The binder covers a β-sheet face of the bacterial ribonuclease P protein component, along with the neighbouring helices and loops. This surface mixes exposed hydrophobic side chains and backbone groups with several lysines and arginines.

Target sequence: MLAKKFRLTGGKDFKNVEVNGKTFQSANFGIAYLDKKDVGPPRFAFVVSTKISKEAVDRNTIKRHISETVRLMVNEVKEGYDVVFLAKPSIMRCPADEIAREVRIAVRASGITK

Starting antibody Fv: VH: DVQLQESGPSLVKPSQTLSLTCSVTGDEFILGEGSWIRKFPGNRLEYMGYVFEGFKPQYNPSLKSRISITRDTSKNQYYLDLNSVTTEDTATYYCANTAEKYWGQGTLVTVSA VL: DIVLTQSPATLSVTPGNSVSLSCRASQSVGELLHWYQQKSHESPRLLIKFVDLLASGIPSRFSGSGSGTDFTLSINSVETEDFGMYFCQQMMNNERTFGGGTKLEIK

Predicted starting complex, target first:
Amino acid sequence: MLAKKFRLTGGKDFKNVEVNGKTFQSANFGIAYLDKKDVGPPRFAFVVSTKISKEAVDRNTIKRHISETVRLMVNEVKEGYDVVFLAKPSIMRCPADEIAREVRIAVRASGITK
Amino acid sequence: DVQLQESGPSLVKPSQTLSLTCSVTGDEFILGEGSWIRKFPGNRLEYMGYVFEGFKPQYNPSLKSRISITRDTSKNQYYLDLNSVTTEDTATYYCANTAEKYWGQGTLVTVSA
Amino acid sequence: DIVLTQSPATLSVTPGNSVSLSCRASQSVGELLHWYQQKSHESPRLLIKFVDLLASGIPSRFSGSGSGTDFTLSINSVETEDFGMYFCQQMMNNERTFGGGTKLEIK
Repeated sequence: MLAKKFRLTGGKDFKNVEVNGKTFQSANFGIAYLDKKDVGPPRFAFVVSTKISKEAVDRNTIKRHISETVRLMVNEVKEGYDVVFLAKPSIMRCPADEIAREVRIAVRASGITK
Repeated sequence: DVQLQESGPSLVKPSQTLSLTCSVTGDEFILGEGSWIRKFPGNRLEYMGYVFEGFKPQYNPSLKSRISITRDTSKNQYYLDLNSVTTEDTATYYCANTAEKYWGQGTLVTVSA
Repeated sequence: DIVLTQSPATLSVTPGNSVSLSCRASQSVGELLHWYQQKSHESPRLLIKFVDLLASGIPSRFSGSGSGTDFTLSINSVETEDFGMYFCQQMMNNERTFGGGTKLEIK
């Protein structure tokens, strides 16, 4: 479970990433990220819409796979970033180990790691 | 599976705007992303840009002053507008999504006086 | 900007033989490299994701390797359906560029 200090919450902060952030496209998800230029810990949100699955169990399972990978690498992420993961429909057919690998690659390739 | 289909003119005159539509259909219709790629005579591929969800579009810097990529989720369509075309914009234009896993069949656009 | 250089430009091979196609990046792209195949009059088809992960439905005779700046697509026992163009694509730092392609043709 990702610690509370690393959770991006609040509609204004989410909107700020949407309006001002950059994006990186991967096969099973996209990442949106914004450098707030502060010294706070990086913060993460994991979005799996009902368009991906109507079943909450499926959506929560996907969120957990992404967030557990982020938890294991969170110390590699630069301070001051707000980061949003947005799942794509193809993630429903993706094995958990492939999701984890894709998350690690995409985070490092986005240029947000130390 | 997802199907993509390009549509638009096959002939455009220099200095005009090239406008293309990508229509997306299929059992696992994917909303929220769309990209445009073109292939020049001589087999060179060029990534043109993409749109993703409500975020601002991202464009190839070489095209940034001339290109617009938009989408209409109610119609399941993505659009390409390329302004001020020249004969060097003659190419086969493809739409694609899901990080270029799904491609349309391509449409040849010739720019000629 | 990152330039991808593919070599050779053309590779002639007898079906049944194995080949390797090279893609070299002007600076490191990490693991953000894909391979596409495009046969005559067809759209590109994704073959390999992230250097070495076969895309769905791609035969196991295709494989990828490499890291950083040097990447290889290998085809074991080339079949007649494999002739066509092969492109590498990189996505480092959200830049997307293609290599110039290698044409695989029958010898």

Binder residues are marked HC (heavy chain) or LC (light chain), and unmarked residues belong to the target. Numbering runs sequentially along each chain rather than following an antibody scheme. All structures and outcomes here come from computation, not measurement. Each mutant is made from and compared with the parent, the best design so far.

## Mutant 1

LC Arg96 to Pro: keep or toss, binding-wise? Either, since predicted binding is about the same. The arginine, in CDR-L3, hydrogen-bonds to the backbone of Gln25, whereas proline makes no lasting contact. That bond appears dispensable, and the parent stays.

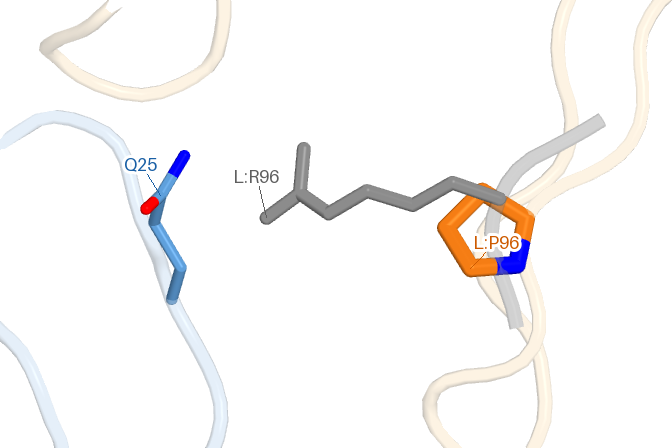
LC Arg96 to Pro beside Gln25, with the old side chain gray, the new one orange and target residues blue. Each close-up shows one of several predicted models, with close polar atoms joined by dashes; the text goes by what most predictions agree on, which may be fewer bonds.

## Mutant 2

How would you describe the impact of HC Glu28 to Asp with HC Tyr102 to Phe? Negligible, the prediction says. The shorter acid gives up a salt bridge with Arg93 and only grazes Pro89, while phenylalanine loses tyrosine's faint contact with Arg93. Reaching Arg93 seems to matter little, and neither substitution is kept.

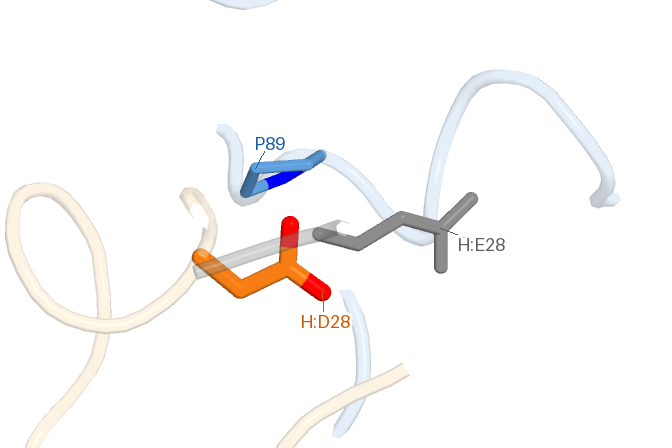
HC Glu28 to Asp near Pro89, with the parent overlaid on the new pose.

## Mutant 3

What do HC Phe55 to Trp and LC Gly30 to Leu do to the strength of the complex? They are predicted to strengthen it, and this becomes the parent.

In CDR-H2, tryptophan keeps phenylalanine's contacts with Glu18, Thr23, Ala32 and Leu86 and extends to Gly30 and Ile31. The new leucine brushes Arg108, where glycine had no stable contact, while HC Gln58 loses its bond to the Thr23 backbone. Broader coverage may explain the gain, but neither substitution can be credited alone.

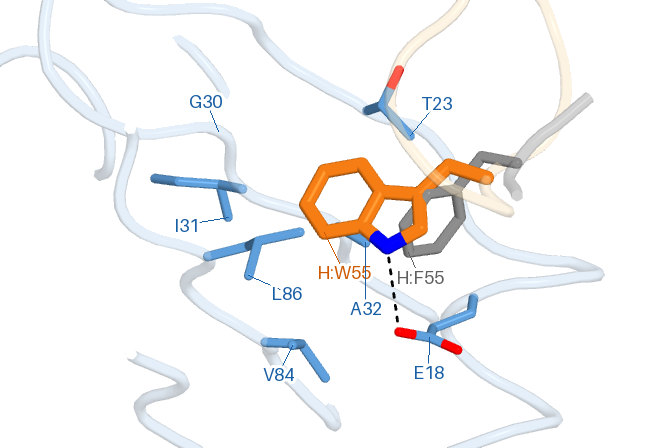
HC Phe55 to Trp among Glu18, Thr23, Gly30, Ile31, Ala32 and Leu86.

## Mutant 4

What is the binding outcome of HC Phe52 to Met? Impaired binding in the model, so the parent stays. The CDR-H2 ring lies against Gln25, Gly30, Leu86 and Lys88. Methionine holds only the last two, and HC Glu53 also loses Leu86. A flexible chain probably covers this stretch of sheet less well than a flat ring.

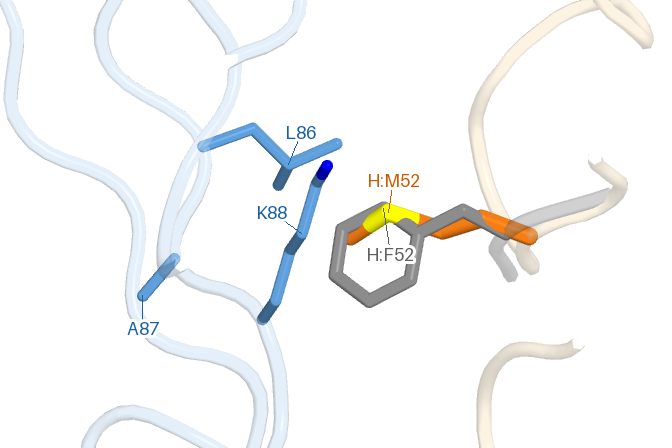
HC Phe52 to Met near Leu86 and Lys88, with the parent overlaid on the new pose.

## Mutant 5

Should HC Gln58 to Asn with LC Glu31 to Ser be avoided? Not necessarily; the pair is predicted to be neutral, though it is not kept. Asparagine loses a glancing contact with Thr23, and serine trades a salt bridge with Arg101 for packing against Ile105. Either that bridge contributes little or the packing offsets its loss.

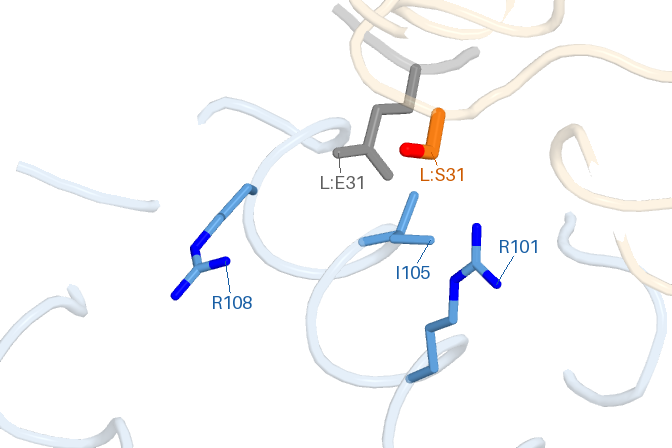
LC Glu31 to Ser beside Arg101, Ile105 and Arg108.

## Mutant 6

Do HC Ile30 to Ala, HC Trp55 to Phe and LC Arg96 to Leu together tend to improve or spoil binding? They are expected to spoil it, and all are dropped.

Alanine loses isoleucine's contact with Lys51, phenylalanine misses Gly30, Ile31 and Leu86, and leucine loses the bond to the Gln25 backbone. Mutant 1 tolerates losing that bond, so suspicion falls on the reduced HC packing, without singling out either position.

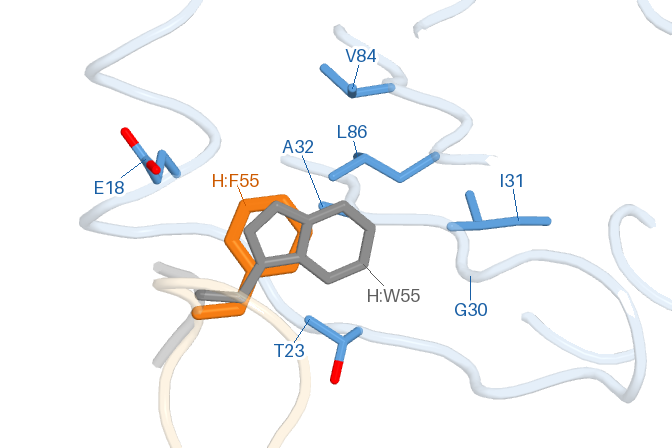
HC Trp55 to Phe among Glu18, Thr23, Gly30, Ile31, Ala32 and Leu86.

## Mutant 7

HC Leu31 to Ile with LC Phe50 to Tyr: keep or toss? Either; computed binding hardly moves, and the parent stays. Isoleucine retains Pro89 but lets go of Lys51 and Ile52. Tyrosine gains a hydrogen bond to Ser26 and loses packing against Glu102, while still holding Arg101 and Ile105. The effects could be small or could cancel.

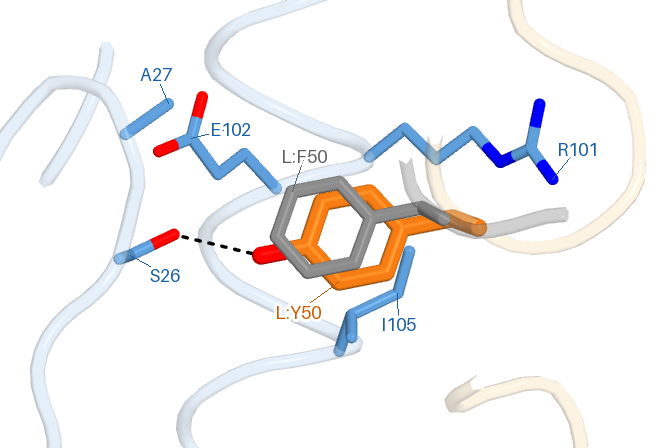
LC Phe50 to Tyr near Ser26, Arg101, Glu102 and Ile105.

## Mutant 8

What is the impact of LC Phe50 to Tyr alone? Negligible by prediction, so phenylalanine remains. Tyrosine preserves the old contacts, packs against Ala27, and hydrogen-bonds to Ser26 and the Ala27 backbone. These bonds may merely repay the cost of taking a hydroxyl out of water. The result suggests that HC Leu31 to Ile is also nearly neutral.

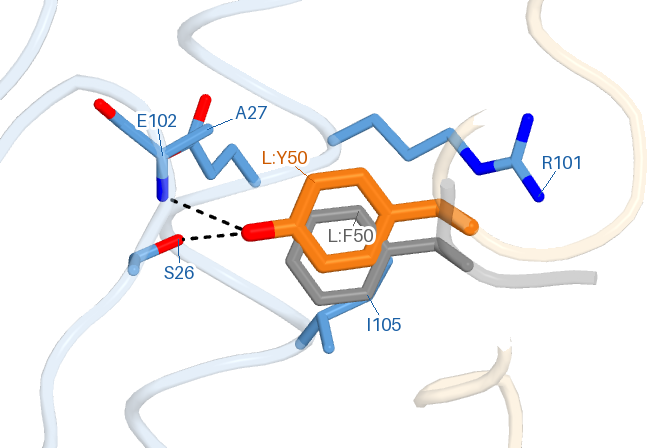
LC Phe50 to Tyr with Ser26, Ala27, Arg101, Glu102 and Ile105.

## Mutant 9

What do HC Glu33 to Lys, HC Glu53 to Asp and LC Leu53 to Val do to the complex? They greatly weaken it in the model and are discarded.

In the parent, these residues respectively form a salt bridge with Lys88, rest on Leu86 and rest on Arg101. The mutant cannot be placed reliably, so its contacts are unknown. Repulsion between the new lysine and Lys88 is a plausible cause, though the two shortened side chains may contribute.

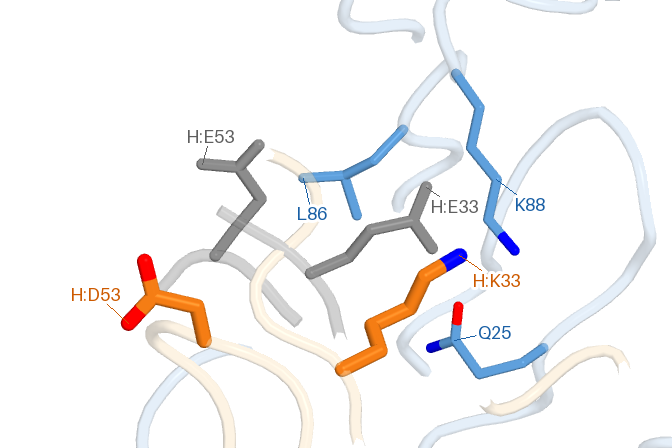
HC Glu33 to Lys and HC Glu53 to Asp, with Gln25, Leu86 and Lys88.

## Mutant 10

How would you characterise HC Asp27 to Asn, HC Phe52 to Leu and LC Asn94 to Gln together? Predicted binding is impaired, and the parent stays.

HC position 27 has no stable contact either way, and glutamine loses asparagine's bond to the Thr23 backbone. Leucine gives up the ring's packing and just skims Lys88, while HC Glu53 again loses Leu86. The resemblance to mutant 4 points toward the missing ring.

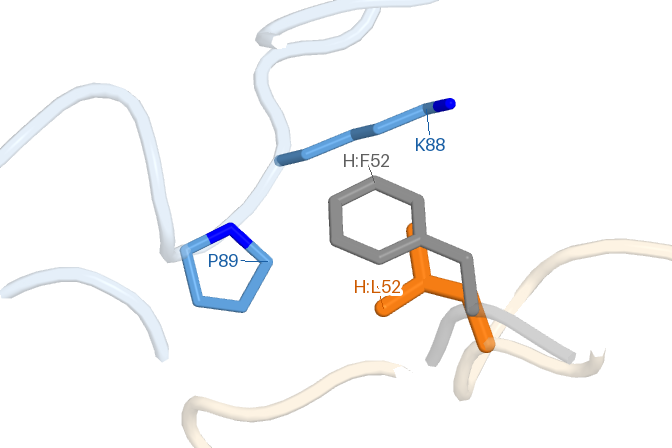
HC Phe52 to Leu near Lys88 and Pro89, with the parent overlaid on the new pose.

## Mutant 11

Should LC Asn94 to His be avoided? Not necessarily; it is modelled as neutral, though not carried forward. Histidine loses the hydrogen bond to the Thr23 backbone and finds no steady replacement. That bond thus seems an unlikely explanation for the decline in mutant 10.

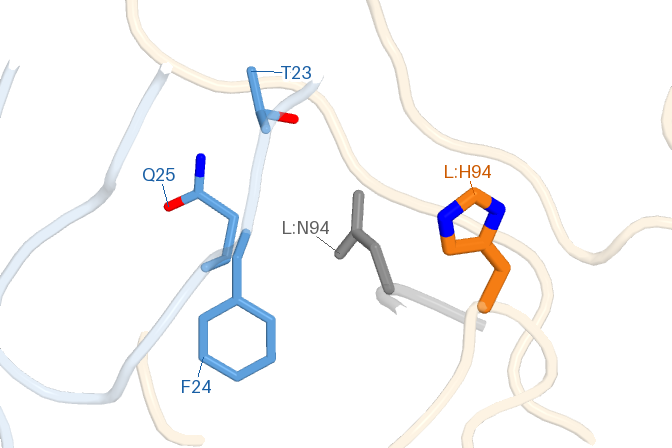
LC Asn94 to His beside Thr23, Phe24 and Gln25.

## Mutant 12

Do HC Ile30 to Phe, HC Glu33 to Arg and LC Asp52 to Arg improve or spoil binding? They are predicted to spoil it badly, and none is kept.

The parent's isoleucine lies against Lys51, and its two acids pair with Lys88 and Arg101. No dependable arrangement emerges for the mutant. Arginines facing those positive partners would probably be repelled, although the bulkier phenylalanine could also play a part.

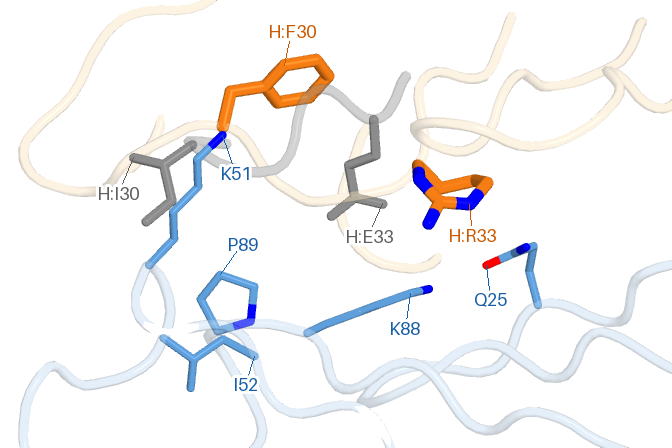
HC Glu33 to Arg and HC Ile30 to Phe, with Gln25, Lys51, Lys88 and Pro89.

## Mutant 13

LC Leu32 to Ala: keep or toss? Keep; predicted binding improves greatly, making this the parent.

Leucine, in CDR-L1, presses against Phe24, Ile105 and Ala109, whereas alanine only brushes the last two. Nearby, LC Leu30 now packs against Arg108. The larger side chain may have crowded the loop against the helix, but the contacts alone do not explain so large a gain.

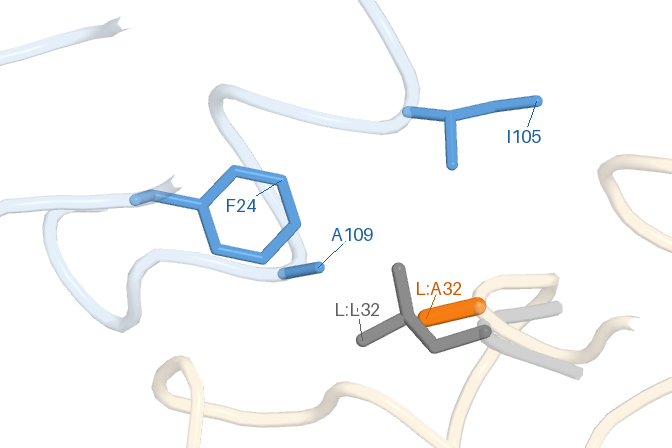
LC Leu32 to Ala facing Phe24, Ile105 and Ala109.

## Mutant 14

How would you describe the impact of HC Glu33 to Asp, LC Leu53 to Met and LC Met91 to Gln? Positive, as computed, and all three enter the parent.

Aspartate preserves the Lys88 salt bridge and shifts its packing from Lys88 to Gln25. The new methionine lies along Glu98, Arg101 and Glu102, where leucine only grazed Arg101. Glutamine keeps the Phe24 contact and hydrogen-bonds to the Gln25 backbone as LC Arg96 lets go of it. HC Glu28 and HC Leu31 also gain packing against Pro89, the latter against Lys51 too. Any of these changes could contribute.

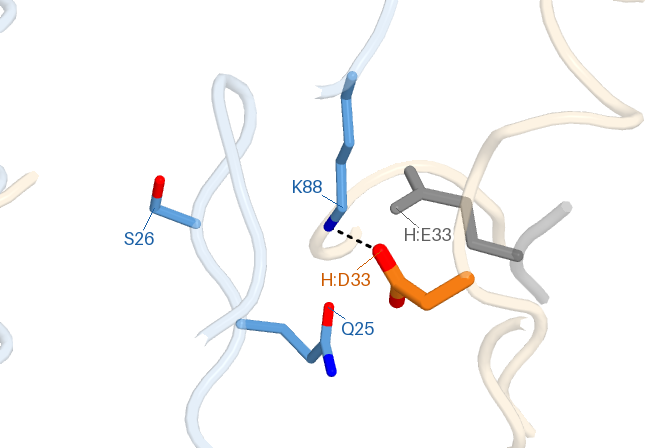
HC Glu33 to Asp near Gln25, Ser26 and Lys88.

## Mutant 15

What do HC Glu28 to Asp, HC Glu53 to Leu and HC Trp55 to Phe do to the complex's strength? Nothing notable is predicted, so the parent stays.

Aspartate loses the Arg93 bridge but keeps Pro89, and leucine holds Leu86 as glutamate did. Phenylalanine exchanges Gly30 and Ile31 for Val17. Elsewhere, HC Lys56 releases Glu18 and Val19, HC Leu31 moves from Lys51 to Ser49 and Ile52, and LC Asn94 bonds to Tyr33. Gains may balance losses, leaving tryptophan dispensable in this combination.

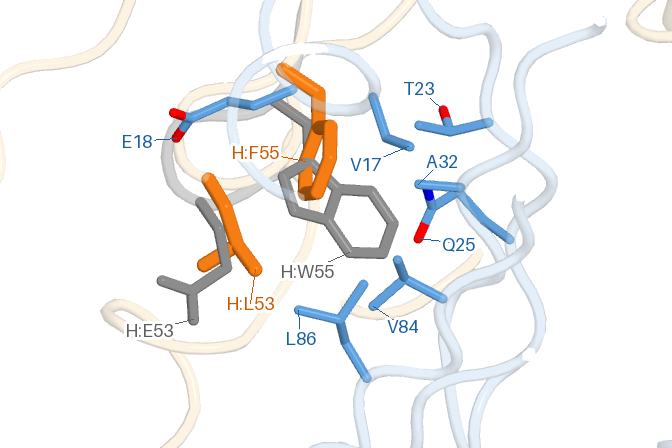
HC Trp55 to Phe and HC Glu53 to Leu among Val17, Glu18, Thr23, Ala32 and Leu86.

## Mutant 16

What is the binding outcome of LC Asn93 to Gln? Essentially unchanged in the model, and asparagine remains. Both residues make a backbone-to-backbone hydrogen bond with Ala109, which needs no particular side chain. Glutamine's added packing against Ser110 and Gly111 brings no evident benefit.

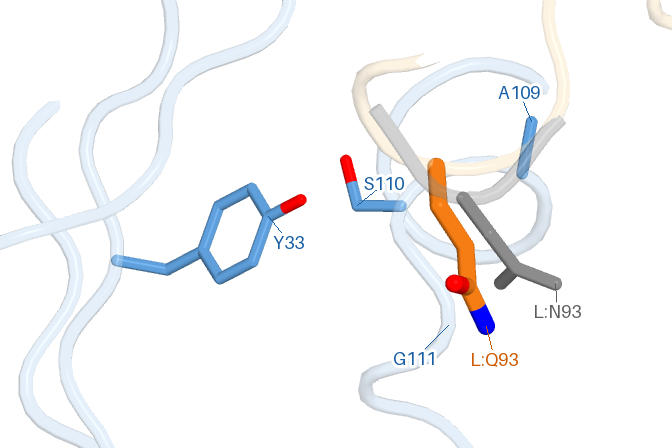
LC Asn93 to Gln beside Ala109, Ser110 and Gly111.

## Mutant 17

Should HC Leu31 to Thr be avoided? Not necessarily; the expected effect is neutral, and the parent stays. Threonine still packs against Lys51 and Pro89, although HC Tyr50 loses its packing against Thr23. This CDR-H1 position seems to accept a smaller, more polar residue.

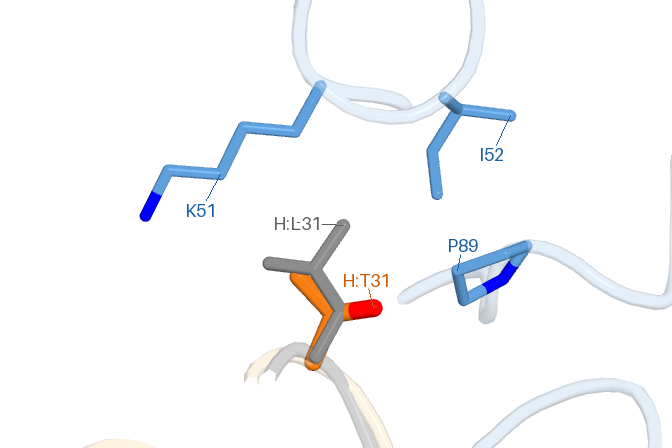
HC Leu31 to Thr near Lys51, Ile52 and Pro89.

## What the predictions favor

The best design is mutant 14, which has a confidently modelled interface and far better predicted binding than the start. It carries HC Glu33 to Asp, HC Phe55 to Trp, LC Gly30 to Leu, LC Leu32 to Ala, LC Leu53 to Met and LC Met91 to Gln.

Final sequence: VH: DVQLQESGPSLVKPSQTLSLTCSVTGDEFILGDGSWIRKFPGNRLEYMGYVFEGWKPQYNPSLKSRISITRDTSKNQYYLDLNSVTTEDTATYYCANTAEKYWGQGTLVTVSA VL: DIVLTQSPATLSVTPGNSVSLSCRASQSVLEALHWYQQKSHESPRLLIKFVDMLASGIPSRFSGSGSGTDFTLSINSVETEDFGMYFCQQQMNNERTFGGGTKLEIK

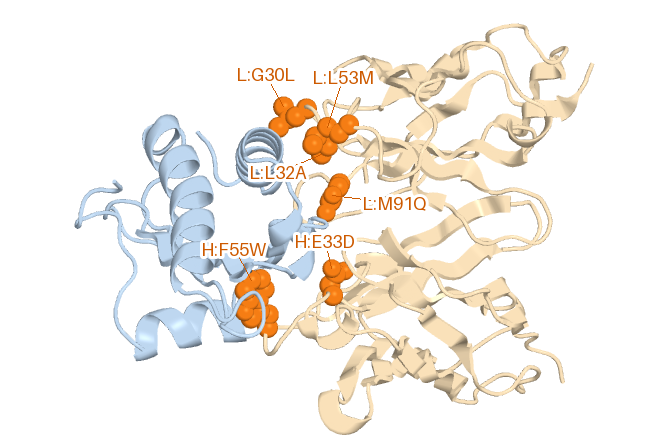
The whole final complex, with the target pale blue, the binder pale orange and the substituted side chains as orange spheres.

On the sheet, the predictions favor aromatic coverage around Gln25, Gly30 and Leu86, most clearly from HC Phe52. HC Trp55 extends that coverage, though phenylalanine serves in one combination. They also favor acids at HC 33 and LC 52, opposite Lys88 and Arg101, on evidence from combined substitutions.

Along the helix bearing Ile105, they favor a small side chain at LC 32, the clearest single gain. LC Leu30 against Arg108, LC Met53 along the same helix and LC Gln91 at the Gln25 backbone all belong to improved designs, but none is tested alone.

The changes to avoid are positive charges facing Lys88 or Arg101, an aliphatic replacement for HC Phe52, and leucine's bulk at LC 32. Extra hydrogen bonds from LC 50 and the exchanges tried at LC 93, LC 94 and LC 96 bring no predicted gain.